Engineer: The target is a C1q domain-containing protein from Mytilus, with this sequence: MKQKRRPDRSDRSAVMFYALIKSGSVIYLNAKSTVVFESVILNIGSHYNSNDGVFVAPRKGVYLFSWTVSSAGSKYILTQLVVQNRIISNAGETDMDAVYHSASMTALCRMQKDDHAFIRTTAYGGEHAIYSYDQRPRSSFLGMLVHNEN

The starting minibinder is: MDFSSFTSEEQLIAFAGIFLNWEQAGKKLVSEEDKEIEKEFEKFSKENNVSQEEVIAEVKALIKKN

Folding the sequences together gives this model.
Amino acid sequence: MKQKRRPDRSDRSAVMFYALIKSGSVIYLNAKSTVVFESVILNIGSHYNSNDGVFVAPRKGVYLFSWTVSSAGSKYILTQLVVQNRIISNAGETDMDAVYHSASMTALCRMQKDDHAFIRTTAYGGEHAIYSYDQRPRSSFLGMLVHNEN
Amino acid sequence: MDFSSFTSEEQLIAFAGIFLNWEQAGKKLVSEEDKEIEKEFEKFSKENNVSQEEVIAEVKALIKKN
């Protein structure tokens, strides 16, 4: 129904990915371990690598990231968004008394061309765990370019 | 924020993905980033005659297939 043309692909092509952790997964992670969201819903321009969990900015701009991580029982999952060795934001607090618990965060950040962005566990604590169950909230990672900068 | 480089379907997926993340955590949304996202959704909602609940439902169905 919409008639709007996609912008010129050379400098203004869409950049977006949305990926989840596969349903039925239980993942144990040490501190400072990259979280891989391997189940790709959308990956415009193929800038997100579902094998290593890393997004590479194809050009300078302001990027929006949104992510959620979920765990269960007495396990915890504390994560942070990292852009080129800088910790941008934490999605951190979970209610470990709950049977299933989630934490999420949204961040806007400036990236240069070829900057890497990814979600990793924090340095806090020992072993983190991600629990991903069918018909319950799944851990997910979304990123998109929302402002081009020359 | 400028969402004009995305098709309506891509914008729908983006908004729904973000809203699902907010719902999952039970987080109340008061940051400037959250307000800006809500403003962009209001524009999208009017242009496409869709509610927040409708976009969430559509993407939940898409997620189930994956």

Analyst: All structures and outcomes here are computed predictions, not measurements.

Engineer: Is predicted binding preserved, improved, or reduced after mutating the binder's phenylalanine 6 to tryptophan and glutamate 10 to serine?

Analyst: Greatly reduced, with no reliable placement on the target. Binder Phe6, in the opening loop, originally rests against target Ala14, Val15, Met16 and Met144, while Glu10 in helix 1 forms a salt bridge with target Arg6. Extra bulk or the missing charge could be responsible.

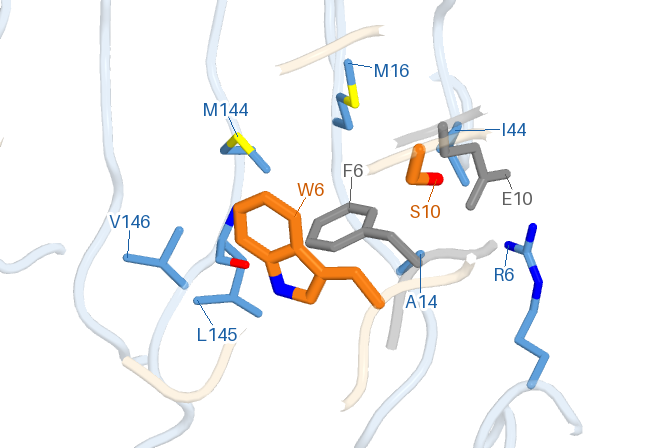
Phenylalanine 6 to tryptophan and glutamate 10 to serine, overlaid on the earlier pose near target Arg6 and Met16, with old side chains gray, new ones orange and target residues blue. The close-ups each come from a single predicted structure, whose polar contacts are dashed; the discussion ignores those that don't recur across predictions.

Engineer: If I introduce glutamate 33 to valine and asparagine 66 to histidine, does predicted binding go down?

Analyst: No, it goes up, making this the current lead. Binder position 33 in helix 2 still touches target Leu108, and terminal position 66 still touches target Ile41. Valine plausibly suits a leucine neighbor better than charged glutamate does, but either mutation could contribute.

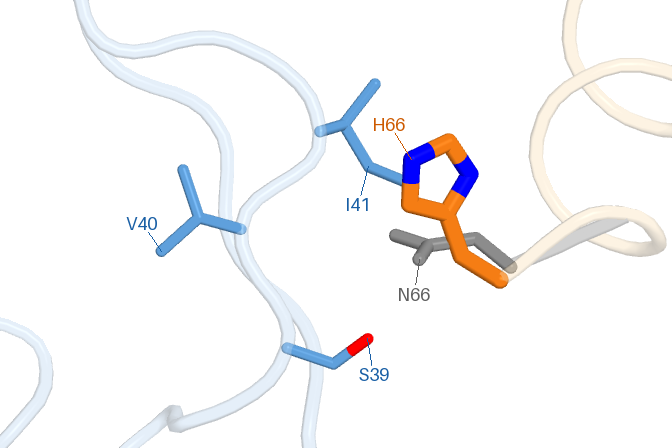
Asparagine 66 to histidine beside target Ser39, Val40 and Ile41.

Engineer: Is the candidate with phenylalanine 3 to leucine and phenylalanine 6 to methionine expected to bind worse?

Analyst: No, about equally, so the lead stays. Binder Leu3 keeps target Val146 and adds Met144, while binder Met6 retains the old contacts except target Val15. The loop seems to accept other greasy side chains.

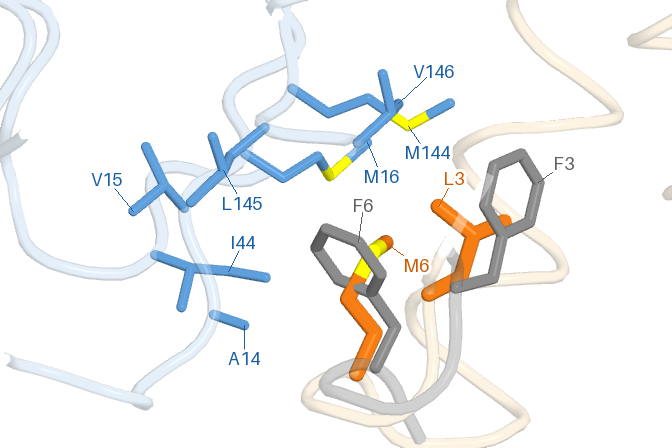
Phenylalanine 3 to leucine and phenylalanine 6 to methionine near target Met16, Met144 and Val146.

Engineer: With serine 5 to glutamine and glycine 17 to arginine, is the predicted binder stronger or weaker than the current lead?

Analyst: Much weaker, with no convincing bound arrangement. Binder Ser5 touches target Ala14 in the lead, and Gly17 in helix 1 grazes target Tyr18 and Leu142. A long, charged arginine may not fit there, though its effect isn't isolated.

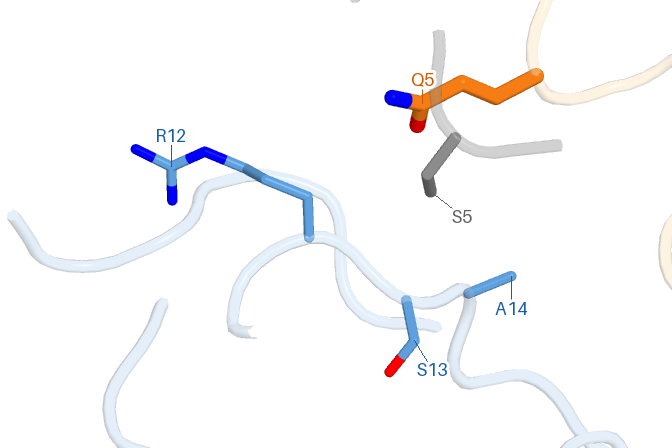
Serine 5 to glutamine, overlaid on the earlier pose near target Arg12, Ser13 and Ala14.

Engineer: Do phenylalanine 6 to methionine and asparagine 21 to glutamine preserve, improve, or reduce modelled binding?

Analyst: They reduce it. Binder Asn21 in helix 1 hydrogen-bonds to target Ser66, Thr68, Ser104 and Ser140. The longer glutamine loses the Thr68 and Ser104 bonds, and the binder shifts. Since binder Met6 is tolerated in another pairing, glutamine is the likelier cause.

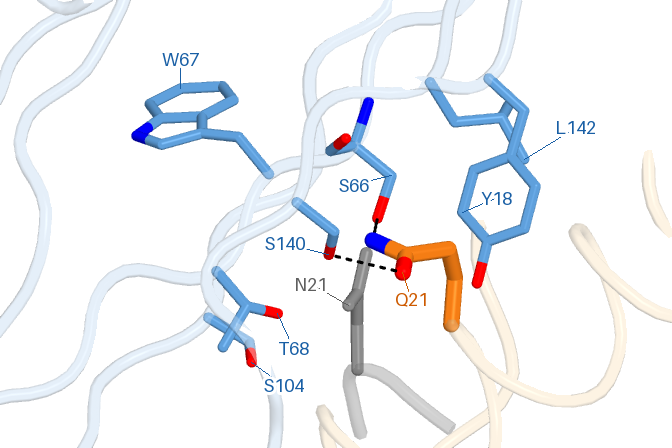
Asparagine 21 to glutamine among target Ser66, Thr68, Ser104 and Ser140.

Engineer: If I change phenylalanine 6 to aspartate and leucine 62 to alanine, does predicted binding fall?

Analyst: Yes, sharply, and the binder's placement becomes uncertain. Aspartate brings a charge to the nonpolar patch around target Met16 and Met144. That probably matters more than shortening binder Leu62 in helix 3, which only brushes target Ile41.

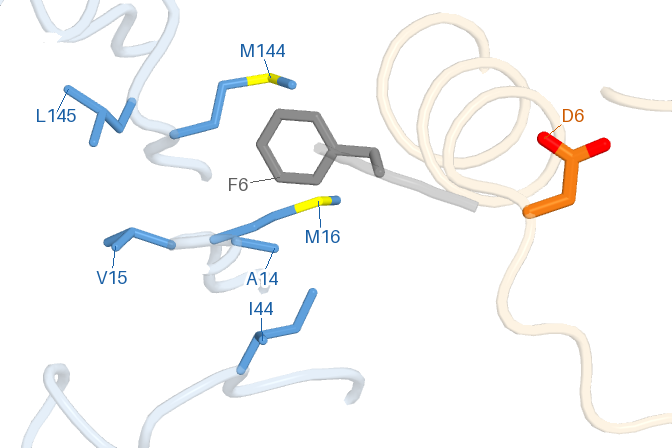
Phenylalanine 6 to aspartate, overlaid on the earlier pose near target Met16 and Met144.

Engineer: Is the candidate with isoleucine 18 to asparagine and isoleucine 37 to aspartate predicted to bind worse?

Analyst: Yes, far worse, with no dependable complex. In the lead, binder Ile18 in helix 1 meets target Leu142, and Ile37 in helix 2 meets target Leu64. Polar replacements probably cover these leucines poorly.

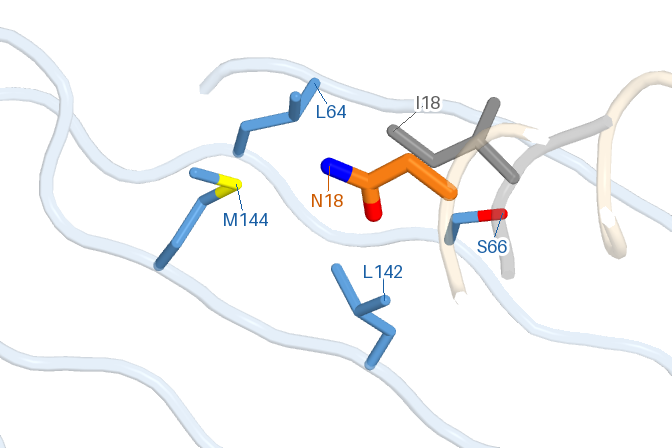
Isoleucine 18 to asparagine, overlaid on the earlier pose near target Leu64 and Leu142.

Engineer: Which describes isoleucine 13 to alanine with aspartate 34 to glutamate: stronger or weaker predicted binding?

Analyst: Far weaker, without a trustworthy pose. Binder Ile13 in helix 1 sits against target Met16, Tyr18 and Leu42, whereas Asp34 in helix 2 hardly reaches target Thr106. Alanine likely leaves that hydrophobic cluster underfilled.

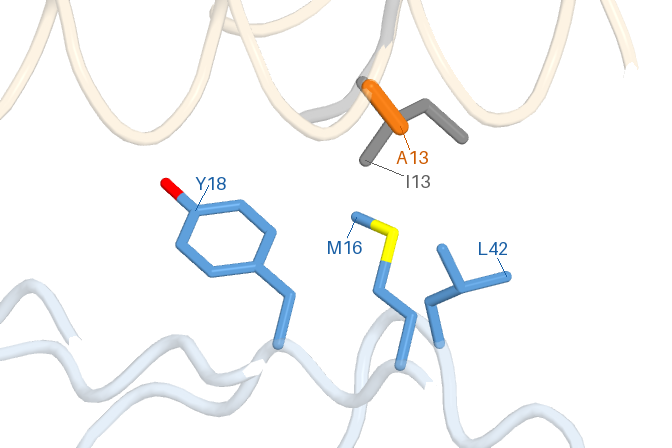
Isoleucine 13 to alanine beside target Met16, Tyr18 and Leu42.

Engineer: Is computed binding preserved, improved, or reduced following phenylalanine 3 to glutamate and isoleucine 13 to glutamate?

Analyst: Severely reduced, and no clear binding mode emerges. Both mutations put charge where the lead has nonpolar contacts, at target Val146 and the Met16, Tyr18 and Leu42 cluster. Shielding those carboxylates from water is probably costly.

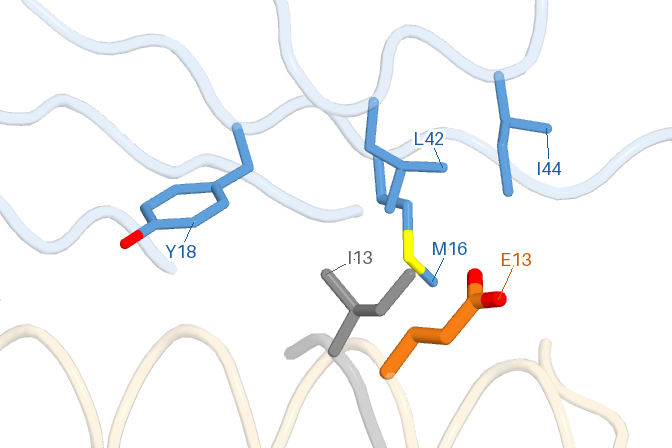
Isoleucine 13 to glutamate near target Met16, Tyr18, Leu42 and Ile44.

Engineer: So with phenylalanine 6 to leucine and isoleucine 63 to asparagine, does predicted binding go down?

Analyst: No, it holds steady, and the lead is unchanged. Binder Leu6 keeps only target Met16. In helix 3, Asn63 retains target Leu20 and adds hydrogen bonds with target Tyr18 and Arg138, which may offset the lost packing.

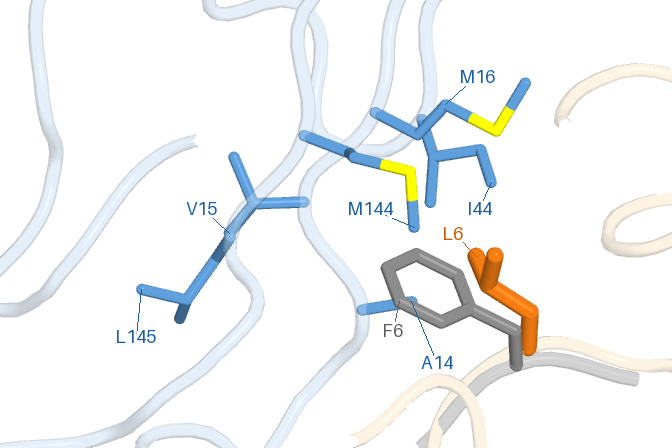
Phenylalanine 6 to leucine near target Ala14, Met16 and Met144.

Engineer: Should we expect worse binding from glutamine 24 to tryptophan with valine 59 to phenylalanine?

Analyst: Yes, the prediction is much worse. Binder Gln24 in helix 1 touches target Thr68 and Pro137 and hydrogen-bonds to the target's Arg138 backbone. Tryptophan keeps only Pro137. Binder Phe59 in helix 3 makes fuller contact with target Tyr18, but that may not repay the lost polar fit.

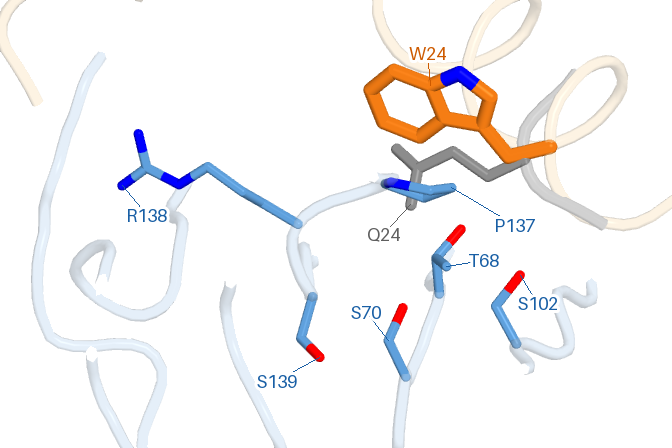
Glutamine 24 to tryptophan near target Thr68, Pro137 and Arg138.

Engineer: Do aspartate 2 to glutamate and phenylalanine 6 to arginine make a stronger or weaker predicted binder?

Analyst: A weaker one. Binder Glu2 preserves the backbone hydrogen bond with target Val146. Binder Arg6 bonds to the backbones of target Val15 and Leu145 but keeps packing only against target Met144. The new bonds apparently don't make up for the ring's nonpolar coverage.

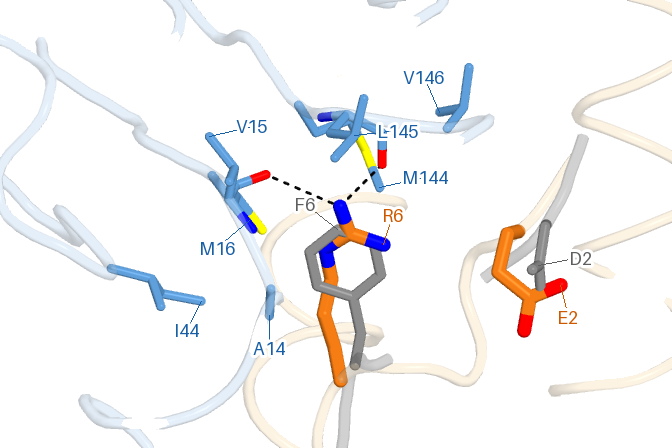
Aspartate 2 to glutamate and phenylalanine 6 to arginine near target Val15, Met144, Leu145 and Val146.

Engineer: Is modelled binding preserved, improved, or reduced by leucine 20 to phenylalanine and alanine 25 to glutamine?

Analyst: Reduced. Both sit in binder helix 1, where Phe20, like leucine, only skims the target. Gln25 gains a hydrogen bond to the target's Ser104 backbone but loses target Ala103. Crowding is possible, though the contacts don't clearly explain the decline.

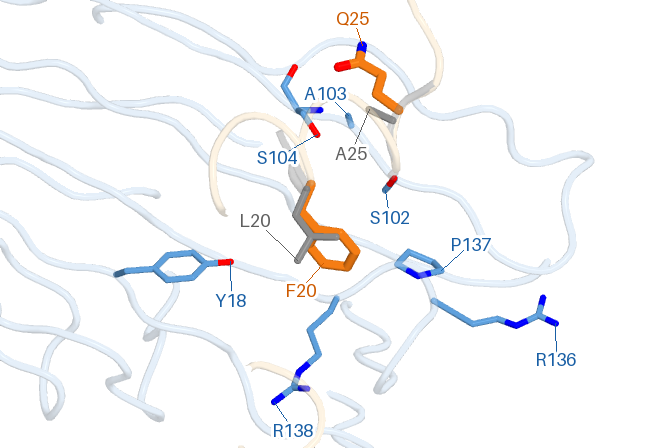
Leucine 20 to phenylalanine and alanine 25 to glutamine near target Tyr18, Ala103 and Ser104.

Engineer: If I introduce phenylalanine 3 to tyrosine and isoleucine 63 to valine, does predicted binding drop?

Analyst: Yes, it drops. Binder Tyr3 trades target Val146 for Met144, while binder Val63 keeps target Leu20 and adds a backbone hydrogen bond with target Arg138. These exchanges offer no obvious cause.

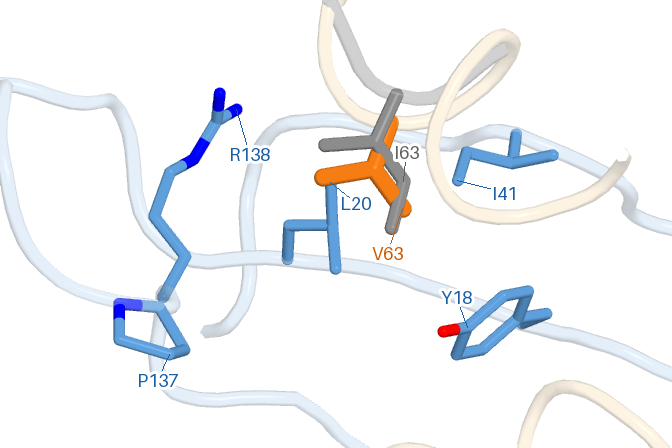
Isoleucine 63 to valine near target Tyr18, Leu20 and Arg138.

Engineer: Is the candidate with phenylalanine 6 to tyrosine and glutamate 38 to leucine expected to bind worse?

Analyst: No, better, and it becomes the current lead. Binder Tyr6 keeps the ring's contacts, adds target Ile44, and hydrogen-bonds to the backbones of target Val15 and Leu145. Binder Glu10 gains a salt bridge with target Arg12. Position 38 in helix 2 has no persistent target contact before or after, so tyrosine is the likelier contributor, though it isn't tested alone.

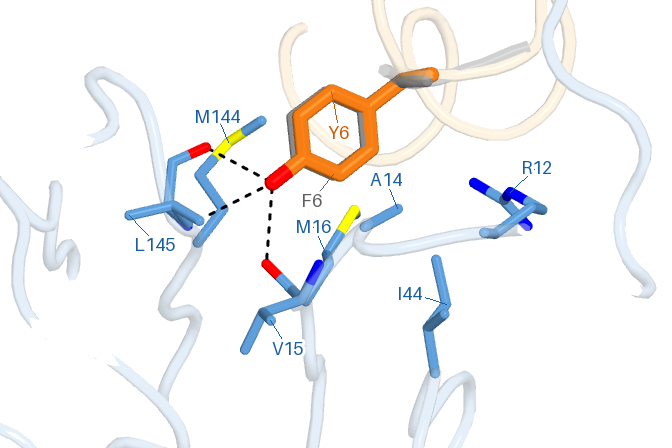
Phenylalanine 6 to tyrosine among target Val15, Met16, Ile44, Met144 and Leu145.

Engineer: With serine 5 to leucine and glycine 17 to alanine, is predicted binding stronger or weaker than the current lead's?

Analyst: Neither; it is about equivalent, so these aren't kept. Binder Leu5 now rests on target Leu145, and binder Ala17 firms up glancing contacts with target Tyr18 and Leu142. Binder Phe3 loses target Val146, perhaps cancelling the gains.

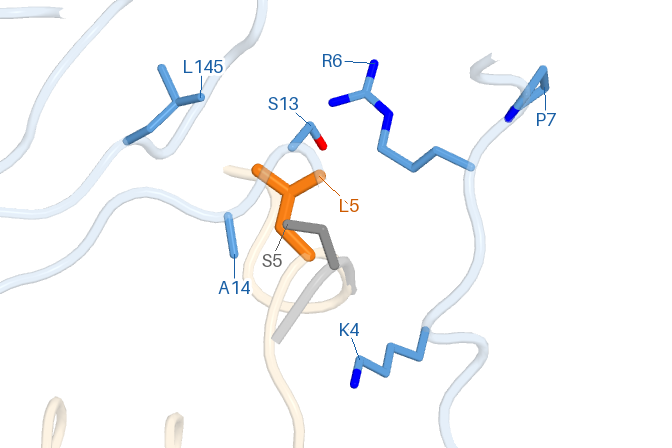
Serine 5 to leucine near target Ala14 and Leu145.

Engineer: Do isoleucine 13 to glutamate and isoleucine 37 to asparagine preserve, improve, or reduce predicted binding?

Analyst: They reduce it greatly, leaving no reliable pose. The lead's Ile13 covers target Met16, Tyr18 and Leu42, and its Ile37 covers target Leu64. Polar side chains again seem unsuited to these surfaces, though the effects can't be separated.

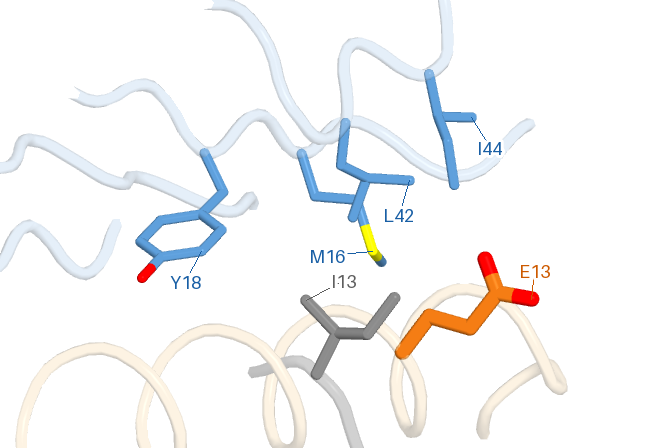
Isoleucine 13 to glutamate beside target Met16, Tyr18 and Leu42.

Engineer: Which design comes out best overall?

Analyst: The one carrying phenylalanine 6 to tyrosine, glutamate 33 to valine, glutamate 38 to leucine and asparagine 66 to histidine. It has a confidently modelled interface and is predicted to bind better than the start: MDFSSYTSEEQLIAFAGIFLNWEQAGKKLVSEVDKEILKEFEKFSKENNVSQEEVIAEVKALIKKH

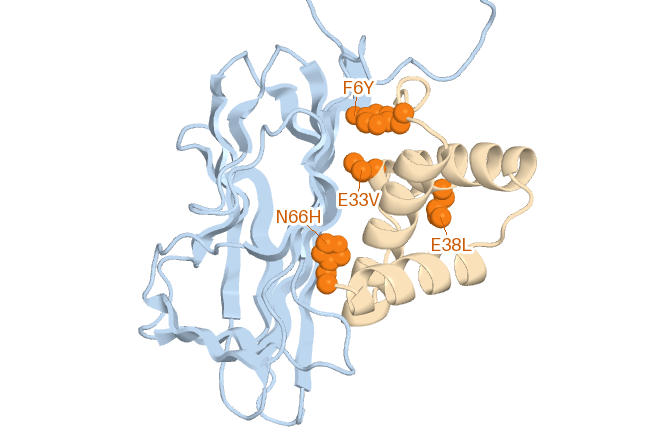
The final complex, with the target pale blue, the binder pale orange and side chains that differ from the start as orange spheres.

Engineer: What does this target want from a binder?

Analyst: The predictions favor nonpolar coverage of its strands, combined with well-placed hydrogen bonds. Because mutations come in pairs, individual preferences are inferences. At binder position 6, tyrosine offers both packing and backbone bonding, while methionine and leucine appear tolerable replacements for phenylalanine. Positions 13, 18 and 37 favor hydrophobic side chains such as isoleucine, position 3 accepts phenylalanine or leucine, and valine suits position 33.

The target's polar patch around Ser66, Thr68 and Ser140 favors binder Asn21, with Gln24 nearby, and binder Glu10 is worth keeping near the target's arginines. The predictions argue against charge at binder positions 3, 6, 13 and 37, shrinking Ile13, lengthening Asn21, and bulky replacements at 17, 24 or 25. An extra hydrogen bond is no assurance of a gain when it costs existing packing.